Biochemist: The target is valine--tRNA ligase from Hymenobacter, possibly a single domain of it: MPFITEEIWHELKERGPKEYACVAAWPKPQPVADAPALLARMAQALEVVGGVRTIRNQKGLGPNKPLTLAAKTTDATLQTLLADYGGIIRKLAALTDISVVEAAPAAAVGFVAGGAEFFVPLEGQIDLGAEKERLTKELEYAQGFRDSVSKKLSNEKFVANAKPELVERERQKLADAEAQIAALDQQLAGL

The starting design is an 89-residue minibinder: GPSDDIALIVEMAKELGAAVKAFGSDEAKKEMIEFLKISIELVADLFSEMGEEEKKKIQKEVVRAFRQIITNANIDGDEELQKLLDELS

Where do they meet?

Structural biologist: On a largely helical surface. The binder's first helix covers target Trp26, Val32, Leu39, Met42, Lys91 and Leu92, and its second follows the target from Pro36 to Arg53. All structures and outcomes here are computed predictions, not measurements.

Biochemist: Does the first step, Asp45→Pro with Glu49→Asp in the binder, weaken the interaction?

Structural biologist: Yes, it is predicted to weaken greatly. Both original residues, on the second helix, form salt bridges with target Arg53, and Glu49 also touches target Pro63. The variant cannot be placed reliably. Proline may disrupt the helix and the shorter aspartate may reach poorly, but their effects are inseparable. The starting design remains the current lead.

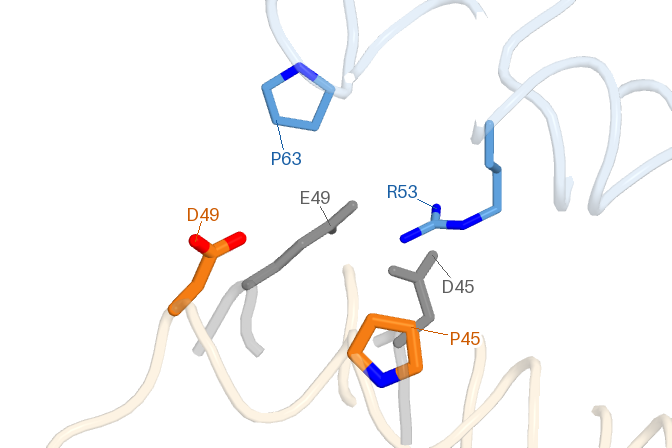
Asp45→Pro and Glu49→Asp laid onto the earlier pose, with old side chains gray, new ones orange, and target Arg53 and Pro63 blue. Throughout, dashed lines are the polar contacts of just the one model drawn; the text counts only contacts that most of the models share.

Biochemist: Does Phe35→Glu with Glu49→Trp improve recognition?

Structural biologist: No, predicted recognition is far worse, again with no dependable binding mode, so both are dropped. Phe35, on the second helix, lies against target Met42, Ala43 and Leu46. Glutamate would put a charge in that hydrophobic patch, while tryptophan at 49 forfeits a salt bridge to target Arg53. Either could be responsible.

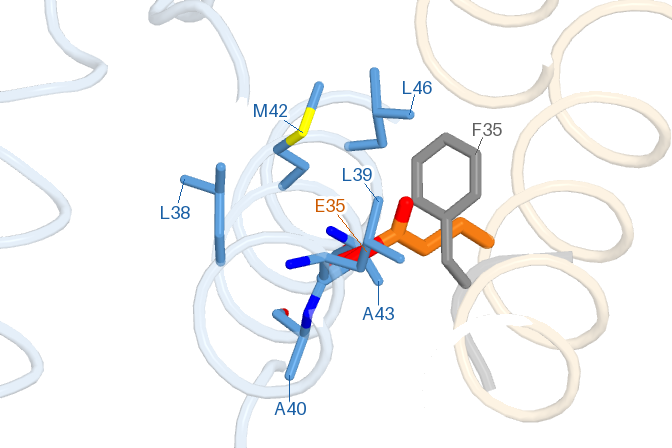
Phe35→Glu beside target Leu39, Met42, Ala43 and Leu46.

Biochemist: Where does Glu15→Arg land relative to the current lead?

Structural biologist: Above it in the predictions, so it takes over. The first-helix glutamate has no stable partner, whereas arginine rests against target Trp26, and the binder repositions. Arginine's long chain and flat, positive tip suit an aromatic ring, which plausibly explains the gain.

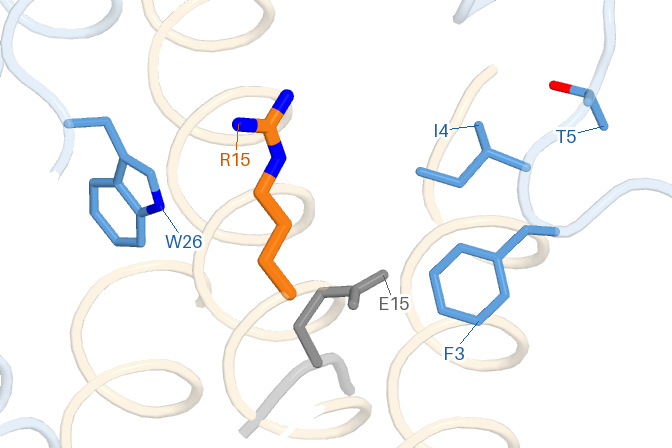
Glu15→Arg with target Phe3, Ile4, Thr5 and Trp26.

Biochemist: Does Asp4→Met with Glu31→Tyr weaken the interaction?

Structural biologist: Yes, the modelled interaction weakens, and neither is kept. Asp4, early in the first helix, grazes target Leu12 and Lys91; methionine instead meets target Glu11 and Arg15. On the second helix, tyrosine keeps Glu31's contacts with target Pro36 and Leu39 and adds Ala40. The pose changes, but these contacts don't explain the loss.

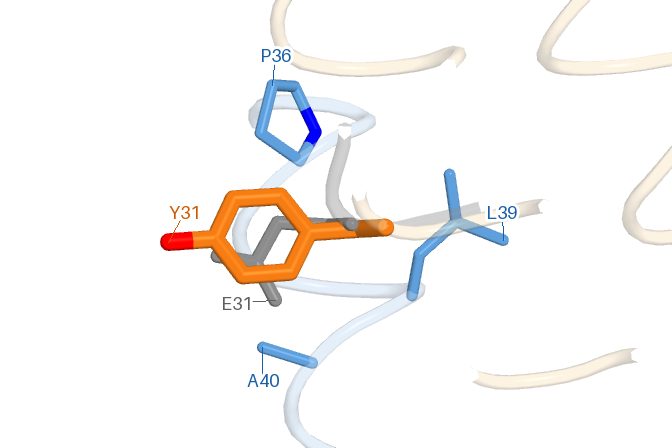
Glu31→Tyr beside target Pro36, Leu39 and Ala40.

Biochemist: Does Asp5→Asn with Phe23→Ser confer better recognition?

Structural biologist: Yes, predicted recognition improves, and both join Arg15 in the current lead. Asn5 trades a salt bridge with target Lys91 for a hydrogen bond and still touches Leu92. Farther along the first helix, serine meets target Val32, as phenylalanine does. The binder resettles, bringing its Leu8 onto target Trp26 and its Val20 onto target Leu39. The helix may sit better, though neither substitution can be credited alone.

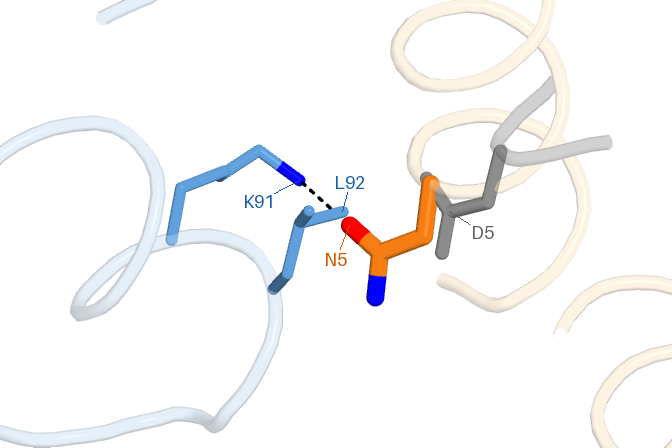
Asp5→Asn beside target Lys91 and Leu92.

Biochemist: Where does Pro2→Asn land?

Structural biologist: On par, by prediction, so proline stays. Neither residue, at the start of the first helix, holds a lasting contact with the target.

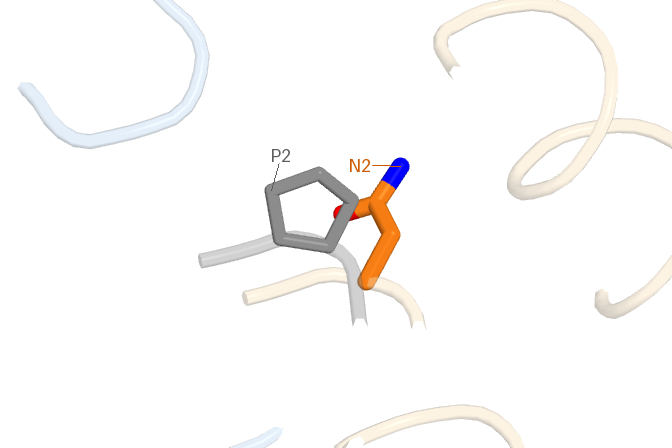
Pro2→Asn, with no target residue near enough to draw.

Biochemist: Does Ala7→Leu with Phe35→Tyr loosen the interaction?

Structural biologist: No, the computed interaction is essentially unaffected, and the current lead stands. Leucine loses Ala7's first-helix contact with target Ile8, while tyrosine keeps phenylalanine's partners, suggesting either ring fits. As the pose adjusts, binder Leu8 leaves target Trp26 and binder Met12 leaves target Leu46.

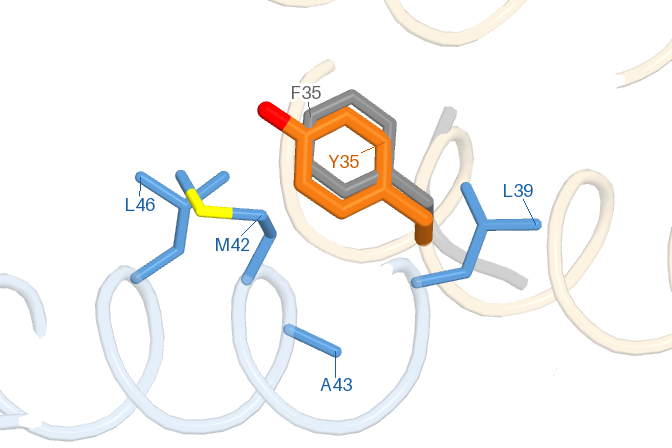
Phe35→Tyr among target Leu39, Met42, Ala43 and Leu46.

Biochemist: Does Leu8→Asp improve recognition?

Structural biologist: No, predicted recognition is about the same, so leucine remains. It lies against target Trp26, Lys91 and Leu92, whereas aspartate forms a salt bridge with Lys91. The binder moves, its Ala19 reaching target Val32 and its Met12 losing target Leu46. The new charge pair may offset the lost packing.

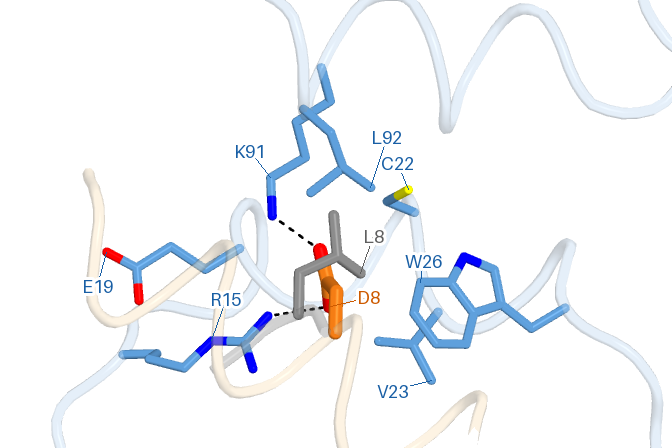
Leu8→Asp with nearby target residues including Trp26, Lys91 and Leu92.

Biochemist: How does Val20→Leu with Phe35→Tyr compare with the current lead?

Structural biologist: They are predicted to be level, and neither substitution is adopted. Leucine loses valine's contact with target Leu39, and binder Met12 parts from target Leu46. Tyrosine again covers target Met42, Ala43 and Leu46, so its hydroxyl seems tolerated.

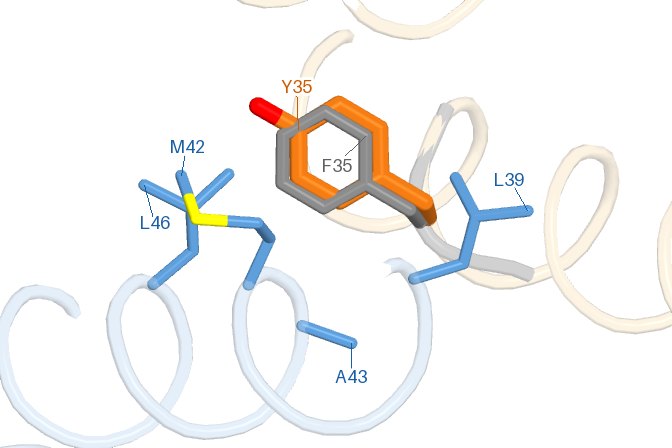
Phe35→Tyr beside target Leu39, Met42, Ala43 and Leu46.

Biochemist: Does Glu31→Arg weaken the interaction?

Structural biologist: No, the modelled interaction hardly changes, and glutamate stays. Arginine keeps target Pro36 and Leu39 and adds Ala40, while binder Leu8 loses target Trp26. Position 31 probably packs through its side-chain carbons, which would explain why either charge serves.

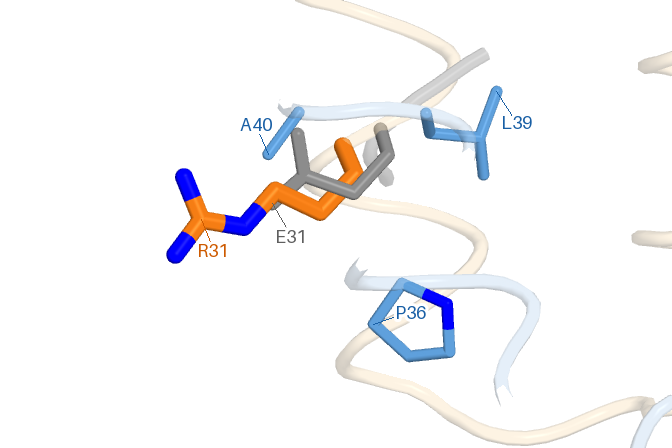
Glu31→Arg with target Pro36, Leu39 and Ala40.

Biochemist: Does Glu11→Tyr, on the binder's first helix, improve recognition?

Structural biologist: No, computed recognition is essentially unaffected, so it is set aside. Glutamate only brushes target Trp26, while tyrosine lies against target Ile8, Glu11 and Trp26. The binder also shifts and its Leu8 loses Trp26, perhaps cancelling any benefit.

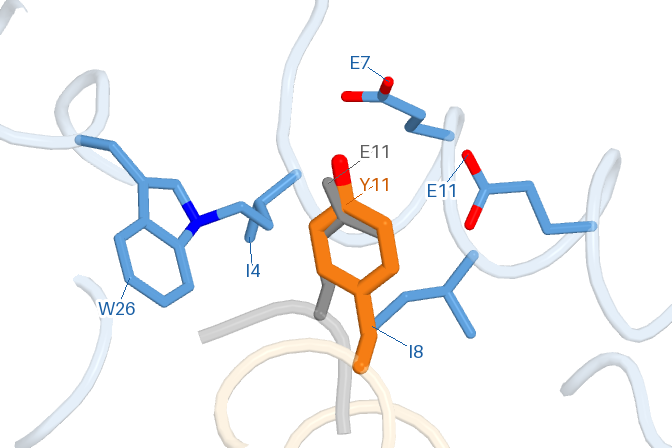
Binder Glu11→Tyr near target Ile8, Glu11 and Trp26.

Biochemist: Where does Glu11→Asp land?

Structural biologist: On par in the predictions, leaving the current lead in place. The shorter acid just skims target Tyr20 and Trp26, so it remains peripheral. Binder Glu49 regains target Pro63 without evident benefit.

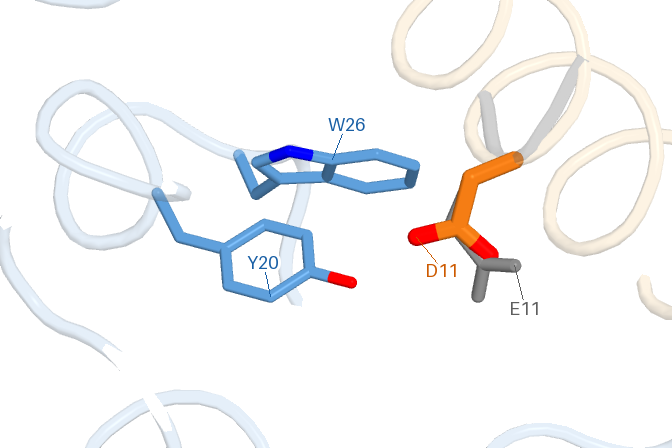
Glu11→Asp near target Tyr20 and Trp26, with the old binder laid onto the new pose.

Biochemist: Does Ser23→Gly weaken the interaction?

Structural biologist: No, it is expected to hold about equally well, and serine is retained. Without a side chain, glycine scarcely reaches target Val32. Binder Leu8 and Val20 also lose target Trp26 and Leu39, respectively, which suggests those contacts are dispensable.

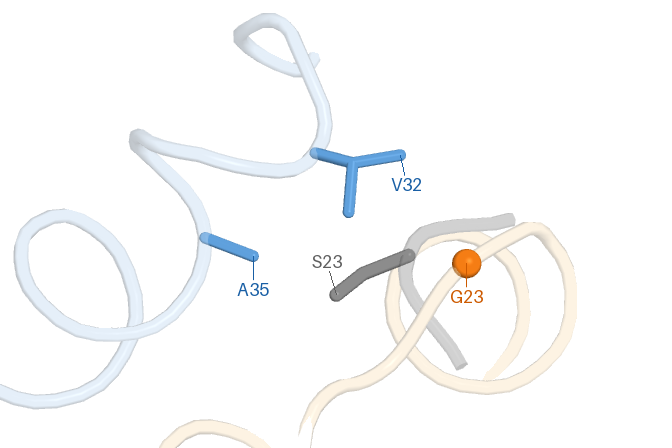
Ser23→Gly beside target Val32 and Ala35.

Biochemist: Does Glu11→Ile confer better recognition?

Structural biologist: No, predicted recognition is much the same, so glutamate stays. Isoleucine replaces the glancing contact with target Trp26 by packing against target Leu12. That hydrophobic pairing is reasonable, but apparently adds little at the edge of the site.

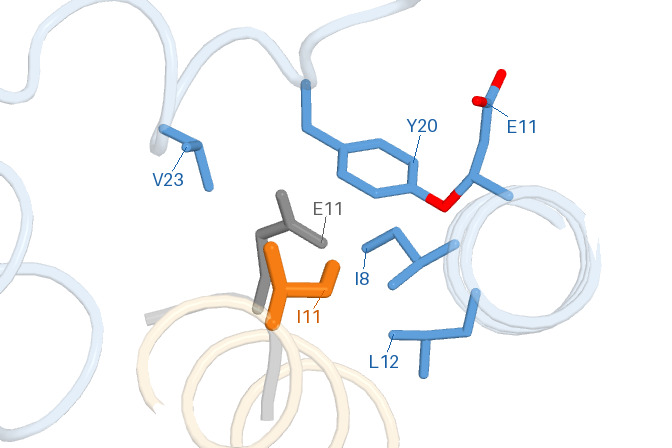
Binder Glu11→Ile near target Ile8, Leu12, Tyr20 and Val23.

Biochemist: Where does Ala28→Val fall relative to the current lead?

Structural biologist: Level with it, as modelled, and it isn't carried forward. Both residues sit against target Pro36 from the second helix. Binder Lys14 and Val20 pick up target Phe3 and Ala35, while binder Leu8 and Leu16 lose target Trp26 and Leu39. The extra bulk seems merely to redistribute contacts.

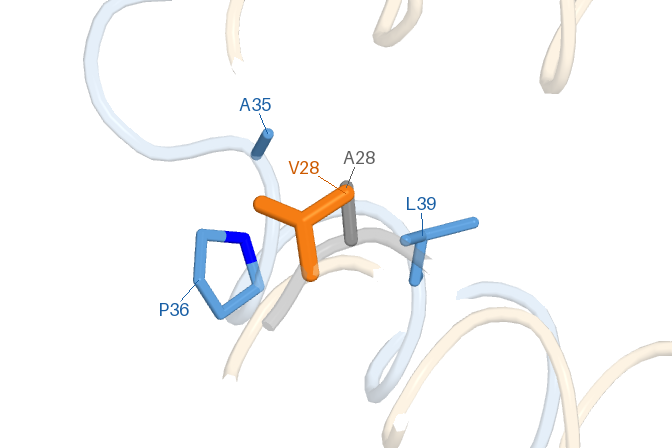
Ala28→Val beside target Ala35, Pro36 and Leu39.

Biochemist: Which design is best overall?

Structural biologist: The one carrying Asp5→Asn, Glu15→Arg and Phe23→Ser, which is predicted to surpass the start and has a confidently modelled interface: GPSDNIALIVEMAKRLGAAVKASGSDEAKKEMIEFLKISIELVADLFSEMGEEEKKKIQKEVVRAFRQIITNANIDGDEELQKLLDELS

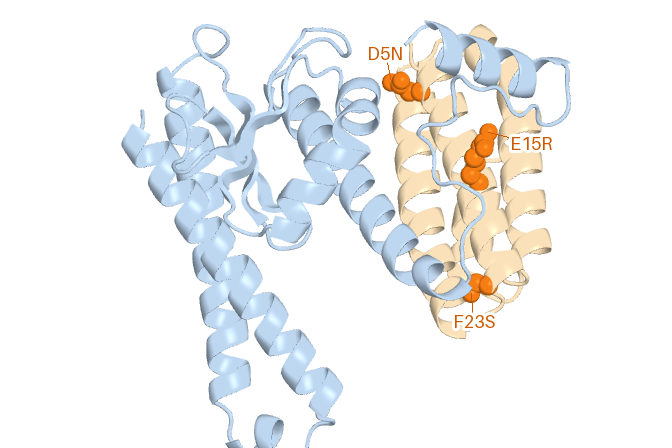
The final complex, with the target pale blue, the binder pale orange, and side chains that differ from the start as orange spheres.

Biochemist: What does this target want from a binder?

Structural biologist: The predictions favor two helices with a hydrophobic face flanked by polar contacts. On the first, binder Met12 covers target Trp26, Leu46 and Ile88, and binder Leu16 covers target Leu38, Leu39 and Met42, though neither position is varied. Arginine at 15, against target Trp26, is the only gain traced to a single substitution. Asn5, hydrogen-bonded to target Lys91, and the small Ser23, beside target Val32, are favored as a pair.

On the second helix, they favor an aromatic ring at 35 over target Met42, Ala43 and Leu46, with binder Asp45 and Glu49 facing target Arg53. They argue against proline at 45, an acid at 35, replacing Glu49, or combining Met4 with Tyr31, although each warning rests on paired substitutions. Binder positions 2, 8, 11 and 28 tolerate the alternatives tried, and extra contacts alone do not ensure better predicted binding.